# Redesigning a nanobody against a nucleotidyltransferase domain protein

## The starting design

The target was a nucleotidyltransferase domain-containing protein from Pseudomonadota, and the binder was a nanobody (VHH). All structures and binding effects described here were computed, and none was measured.

Target sequence: MTREAPHSEILAVLATLCERLPTTRWYGFGSFFNGRASFSDIDILAVSRDERESLDVRKALSELSSAWPIHLIVMTKDEAVETDFVARQGCRLLTGD

Starting nanobody: QVQLQESGGGLVQAGGSLRLSCAASGSISSFYMMGWYRQAPGKQRELVAAILSDGSTVYANSVKGRFTISRDNAANTVYLQMNSLKPEDTAVYYCNVREVLTGGVDEYYWGQGTQVTVSS

Computed backbone of the complex, before any changes:
Amino acid sequence: MTREAPHSEILAVLATLCERLPTTRWYGFGSFFNGRASFSDIDILAVSRDERESLDVRKALSELSSAWPIHLIVMTKDEAVETDFVARQGCRLLTGD
Amino acid sequence: QVQLQESGGGLVQAGGSLRLSCAASGSISSFYMMGWYRQAPGKQRELVAAILSDGSTVYANSVKGRFTISRDNAANTVYLQMNSLKPEDTAVYYCNVREVLTGGVDEYYWGQGTQVTVSS
């Protein structure tokens, strides 16, 4: 099994979430998204507009069942800027064509 | 689930030093960020310093060169060495730990806060 099946499944889930949470930006990082030969987990960052939206994101995903070991990090836009997390972790935007 | 034990705050004269400690309880396997925020009366909480899971550090511009954050991975403890303290550093300092759970969303933990007062 390569990255194609879990990648497409994850993008389908995110497309559904983007309809429910249109202001949240979704990024992938870690070995799965950065082309490493192997991976043990799937790292996803959700950047929300504010703390209230962060709570909504966490609630939406707490109801999600997944066959994949997803590690979800949620932070606000201000926090992402303060930590420079997107650049430091080599995050790739998954939504917002 | 995770409890944070903060220590090291107090009253100090300007130019002095303090070292804050924050020990996270339990068998903790996966923190992606640990650090310190502070809040002065009438102001919004602000990030002071943090260590990311890759070991990189982040500092607020107002504390760069004066504060140093470090971590003891074996003890799940983060430290903030505060040198050349100024009255403007007076605030309640909060430890913050962010944990990633397998198959789930992250969890945020906050300490109770420790007062740092710098007299002029």

Residues are numbered sequentially along each chain, without an antibody numbering scheme.

The binder's CDR3 loop lay along the target strand running from Ile70 to Met75. Binder Gly103, Gly104 and Asp106 made backbone hydrogen bonds to this strand, while Val105 nestled against target Arg58, Leu61 and Leu72. Salt bridges joined binder Asp106 to target Arg58 and binder Arg98 to target Glu79. From CDR1, Tyr32 rested on target Ile73, and other CDR1, CDR2 and framework residues met the target helix bearing Glu82, Thr83 and Arg88.

## Y59D

Computed against the starting design, Y59D was positive for binding. In CDR2, Tyr59 had no lasting contact, and aspartate only grazed target Glu82, while binder Met33 lost its hold on target Thr83. These contacts did not explain the gain. The mutant became the best design so far.

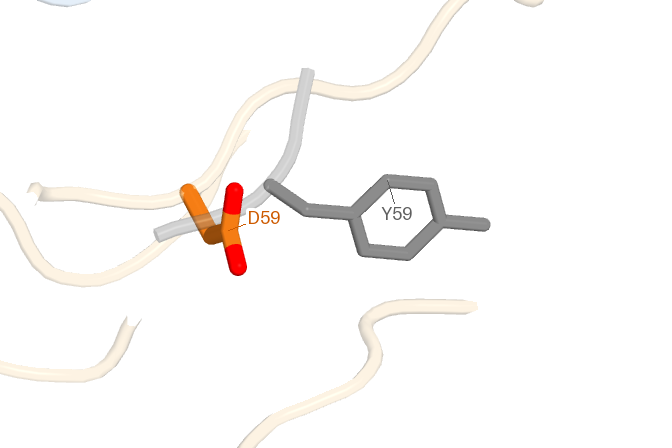
The Y59D site has no target residue close enough to draw; close-ups show old side chains in gray, new ones in orange and target residues in blue. Each close-up shows one of several predicted models, with close polar atoms joined by dashes; only those that persist from model to model count as bonds in the text.

## L101K and Y108R

The L101K/Y108R mutant was predicted to bind more strongly than the best design so far. Lysine at 101, like leucine, only brushed target Ile70 and His71. Arg108 kept the tyrosine's hydrogen bond to the target Val74 backbone and added a salt bridge to target Glu79, but traded favorable contacts with target Arg58 for like-charge proximity. Neither change could be credited alone, and both were carried forward.

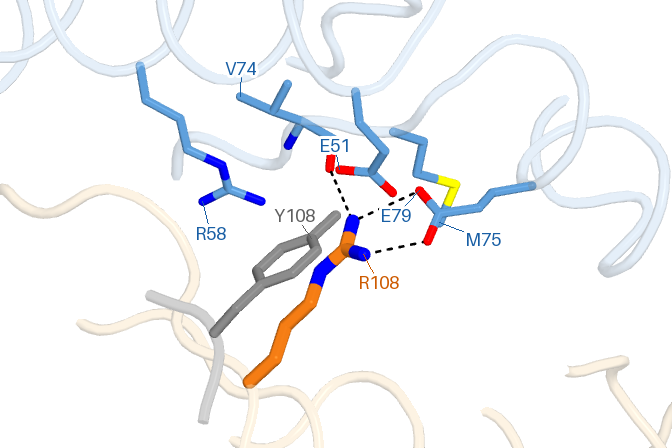
Y108R is shown with target Glu51, Arg58, Val74, Met75 and Glu79.

## Y32W

By the model's reckoning, Y32W was a weaker binder than the best design so far. Tryptophan kept the tyrosine's contacts with target Ile73 and Phe85 and also reached Met75. However, binder Val100 lost touch with target Leu72, and binder Gly103 lost a hydrogen bond to target Ser65. In this background the larger ring may have displaced CDR3, and it was not kept.

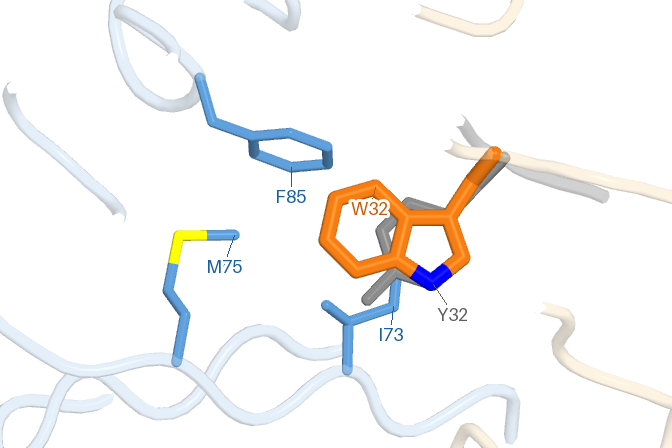
Y32W is shown with target Ile73, Met75 and Phe85.

## Y32W and V100L

Consider Y32W with V100L, which greatly worsened predicted binding. Trp32 again reached target Met75. In CDR3, Leu100 touched target His71 and Ile73 but lacked valine's contact with Leu72. Leucine seemed to deepen the loss seen with tryptophan alone, although the contacts hardly accounted for its size. The pair was discarded.

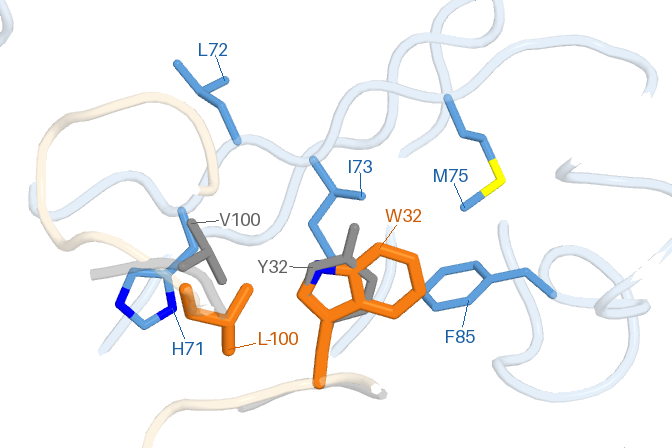
Y32W and V100L are shown with target His71, Leu72, Ile73, Met75 and Phe85.

## S56N, T57V and R98V

Computed against the best design so far, S56N/T57V/R98V was negative for binding. Asn56 lost serine's faint contact with target Arg88, and Val57 lacked the backbone hydrogen bond that threonine had made to it. Val98 could not replace the arginine's salt bridge to target Glu79. Losing these polar links plausibly explained the decline, and the mutant was dropped.

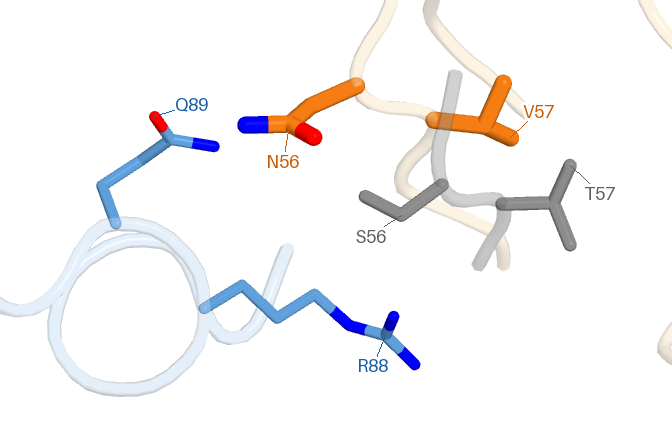
T57V and S56N are shown with target Arg88 and Gln89.

## Y32F, G104S and D106P

Y32F/G104S/D106P was expected to bind far more weakly than the best design so far. It could not be placed reliably on the target and was rejected. Phe32 removed only a hydroxyl, but Gly104 and Asp106 had both paired with the backbone of target Leu72. Proline has neither an amide hydrogen for such pairing nor a charge for target Arg58, making it a likely but unproven culprit.

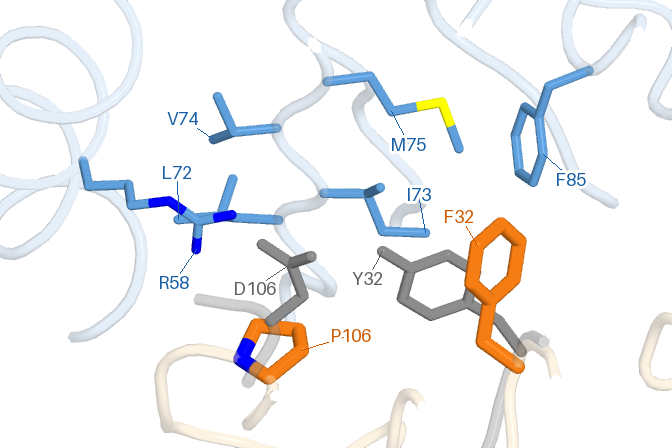
D106P and Y32F, laid onto the earlier design's pose, are shown with target Arg58, Leu72, Ile73, Val74, Met75 and Phe85.

## Y32W, E99L and V100L

By the model's reckoning, Y32W/E99L/V100L was a stronger binder than the best design so far. Trp32 spanned target Ile73, Met75 and Phe85, and Leu100 lay against target His71 and Ile73. Binder Tyr37 and Ser56 gained hydrogen bonds to target Glu79 and Arg88, respectively, while some nonpolar contacts with that helix faded.

Only E99L separated this mutant from the much poorer Y32W/V100L, yet neither glutamate nor leucine at 99 made steady contact with the target. Its effect was presumably indirect, perhaps through the shape or charge of CDR3. All three changes were carried forward.

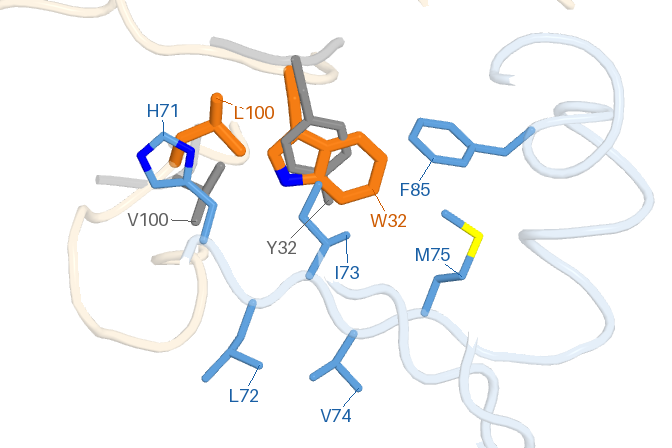
Y32W and V100L are shown with target His71, Leu72, Ile73, Val74, Met75 and Phe85.

## V105E

Consider V105E, which sharply reduced predicted binding. Valine had sat against target Leu61 and Leu72, whereas the glutamate mutant had no dependable binding mode. Burying a carboxylate between leucines was probably too costly, even with target Arg58 nearby. Valine stayed.

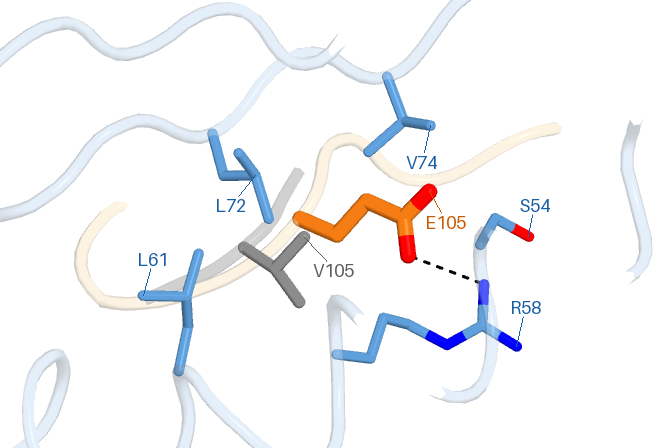
V105E is shown with target Ser54, Arg58, Leu61, Leu72 and Val74.

## M33K and D106P

Computed against the best design so far, M33K/D106P was strongly negative for binding. No trustworthy complex emerged, and the pair was dropped. Met33 had only skimmed target Thr83, whereas Asp106 had engaged target Arg58, Leu72, Ile73 and Val74. Suspicion again fell on proline, though the lysine could have contributed.

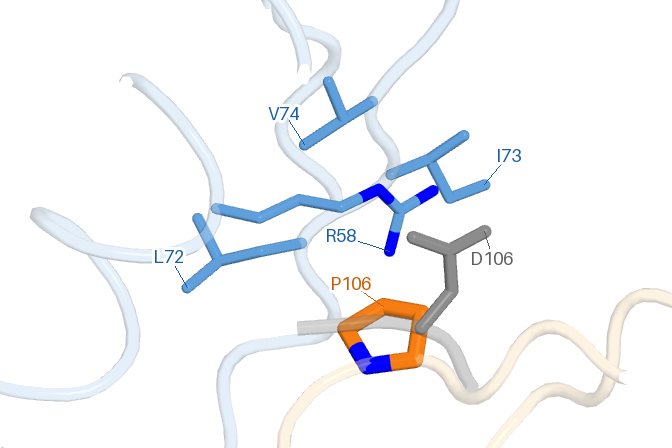
D106P, laid onto the earlier design's pose, is shown with target Arg58, Leu72, Ile73 and Val74.

## S56P, V58I and V105D

S56P/V58I/V105D was predicted to bind much more weakly than the best design so far. Its placement was uncertain, and it was not kept. Proline removed the hydroxyl of Ser56, which had hydrogen-bonded to target Arg88, and isoleucine enlarged a residue touching target Thr83. Asp105 brought a charge to the target's leucine patch, which by analogy with V105E might have sufficed to cause the loss.

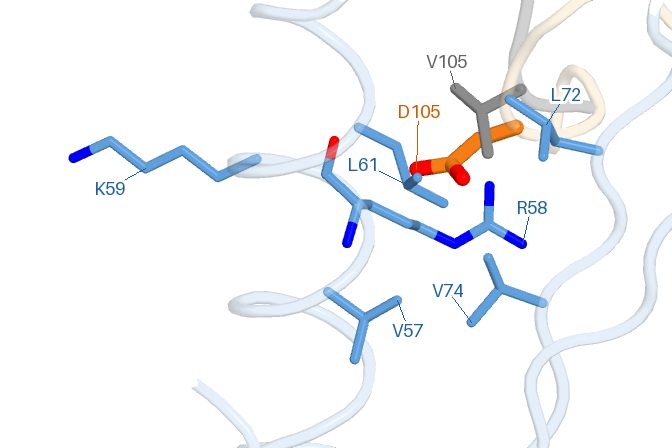
V105D, laid onto the earlier design's pose, is shown with target Val57, Arg58, Lys59, Leu61, Leu72 and Val74.

## W32Y

By the model's reckoning, the reversion W32Y was a weaker binder than the best design so far. Tyrosine kept target Ile73 and Phe85 but no longer reached Met75, and binder Arg98 lost a hydrogen bond to the target Val74 backbone. Tryptophan was retained. The ring that had hurt beside binder Glu99 and Val100 thus helped beside Leu99 and Leu100.

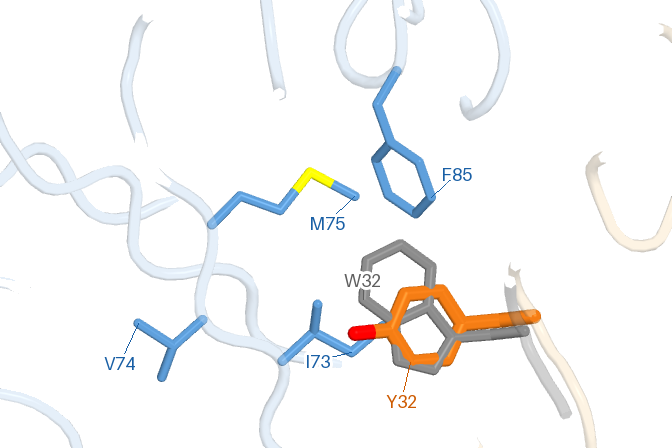
W32Y is shown with target Ile73, Val74, Met75 and Phe85.

## L52Y, V105I and R108N

Consider L52Y/V105I/R108N, which severely worsened modelled binding. It found no convincing orientation and was discarded. Tyr52 added bulk where leucine had grazed target Thr83 and Arg88, and Asn108 removed the charge that by then paired with target Glu51. Ile105 remained nonpolar but may have crowded target Leu61 and Leu72. These effects could not be separated.

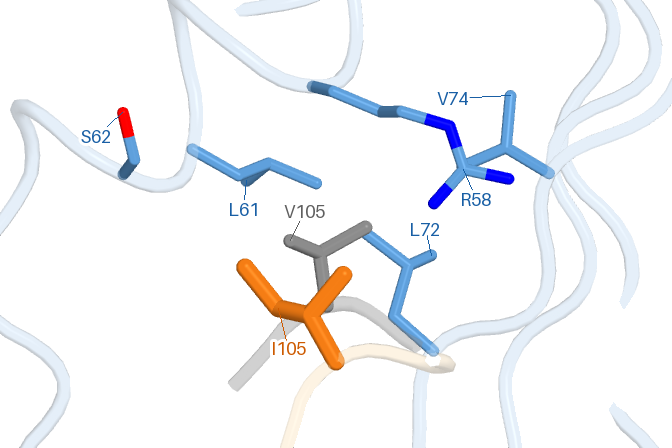
V105I is shown with target Arg58, Leu61, Ser62, Leu72 and Val74.

## V105Y, D106R and R108Y

Computed against the best design so far, V105Y/D106R/R108Y was heavily negative for binding. The model could not settle on a complex, and the mutant was rejected. Tyr105 was probably too large for valine's site, Arg106 reversed the charge that had paired with target Arg58, and Tyr108 could not form the salt bridge to target Glu51.

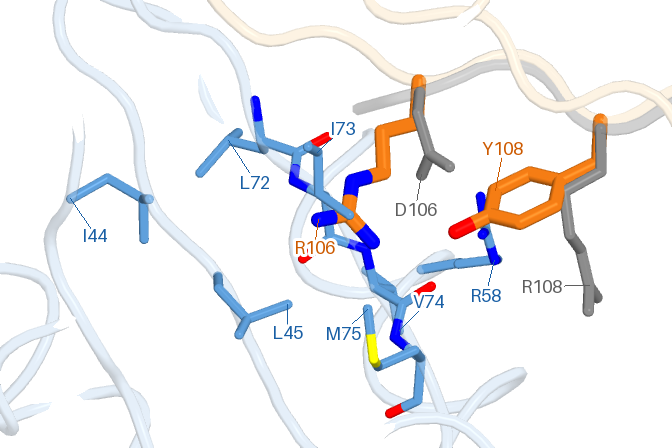
D106R and R108Y, laid onto the earlier design's pose, are shown with target Ile44, Leu45, Arg58, Leu72, Ile73, Val74 and Met75.

## R108I

R108I was expected to bind on par with the best design so far. Isoleucine still leaned on target Arg58, shedding both the salt bridge to target Glu51 and the like-charge encounter with Arg58. The two effects may have cancelled. Arginine stayed, although its charge appeared dispensable.

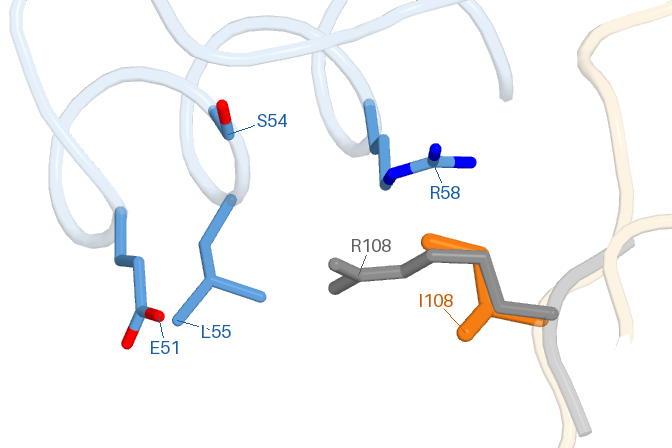
R108I is shown with target Glu51, Ser54, Leu55 and Arg58.

## L100M

By the model's reckoning, L100M was about as good a binder as the best design so far. Methionine, similar in size and also nonpolar, covered target His71 and Ile73 as leucine had. With nothing gained, leucine remained.

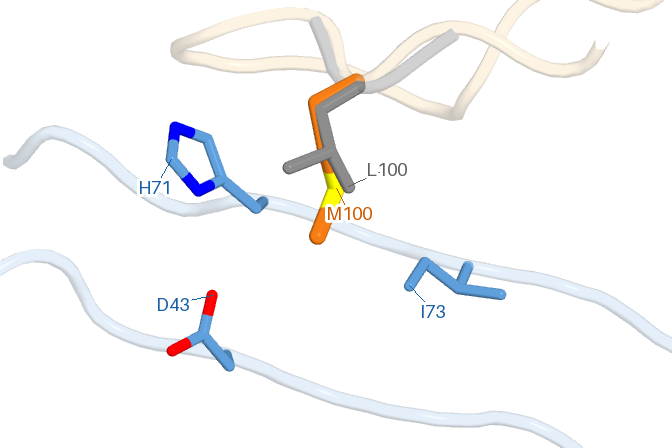
L100M is shown with target Asp43, His71 and Ile73.

## D59Y, G103F and D106E

Consider D59Y/G103F/D106E, which greatly weakened predicted binding. Tyr59, like aspartate, only skimmed target Glu82, but it undid an earlier gain. Phe103 touched target Pro69 and lost glycine's backbone bond to target Ile70. Glu106 preserved the links to target Arg58 and Leu72 but missed the hydrogen bond to Val74. Poorer strand pairing probably contributed, and the mutant was dropped.

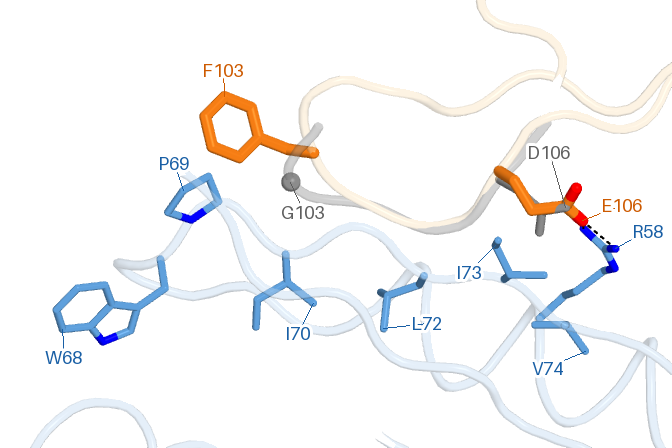
D106E and G103F are shown with target Arg58, Trp68, Pro69, Ile70, Leu72, Ile73 and Val74.

## V105G and D106E

Computed against the best design so far, V105G/D106E was strongly negative for binding. It yielded no reliable complex and was not kept. Glycine removed the side chain that had met target Leu61 and Leu72, and glutamate lengthened the one paired with target Arg58. Since the preceding mutant had still docked with Glu106, the missing valine was the likelier cause.

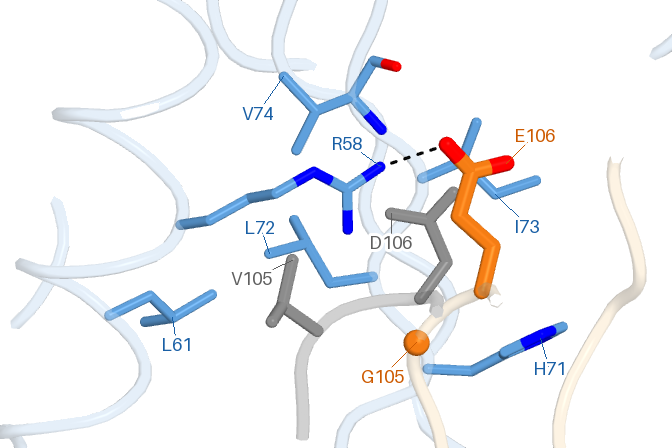
D106E and V105G are shown with target Arg58, Leu61, His71, Leu72, Ile73 and Val74.

## The final design

The best design overall carried Y32W, Y59D, E99L, V100L, L101K and Y108R. It was predicted to bind far better than the starting design, with moderate confidence in its modelled interface.

Final nanobody: QVQLQESGGGLVQAGGSLRLSCAASGSISSFWMMGWYRQAPGKQRELVAAILSDGSTVDANSVKGRFTISRDNAANTVYLQMNSLKPEDTAVYYCNVRLLKTGGVDERYWGQGTQVTVSS

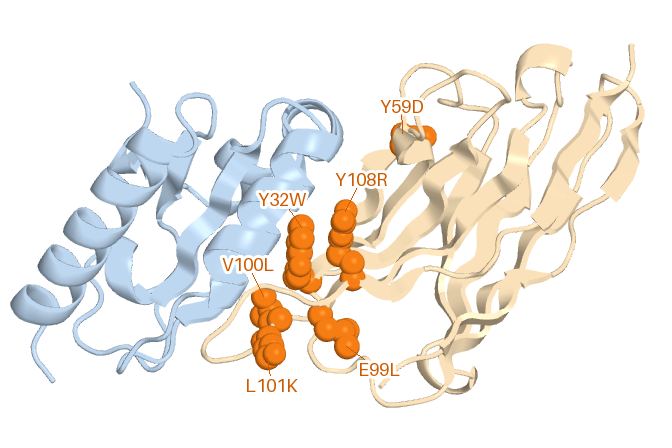
The final complex shows the target in pale blue and the binder in pale orange, with side chains that differ from the start as orange spheres.

## What the target wants from a binder

The predictions favored a CDR3 paired with the target strand from Ile70 to Val74. That meant glycines at binder positions 103 and 104, a compact nonpolar valine at 105 against target Leu61 and Leu72, and aspartate at 106 to engage both the strand and target Arg58. Every mutant altering this stretch fared far worse, although only V105E was tested alone. Charge at 105 should be avoided, as probably should a different size there, bulk at 103, and proline or positive charge at 106.

Around this core, the predictions favored tryptophan at binder position 32 over target Ile73, Met75 and Phe85, but only once the binder carried Leu99 and Leu100. Leucine or methionine served at 100, and arginine or isoleucine at 108. Polar links from binder Tyr37 and Arg98 to target Glu79, and from binder Ser56 to target Arg88, seemed worth preserving. Binder Asp59 and Leu99 were also favored despite little or no target contact, so contacts alone were an incomplete guide.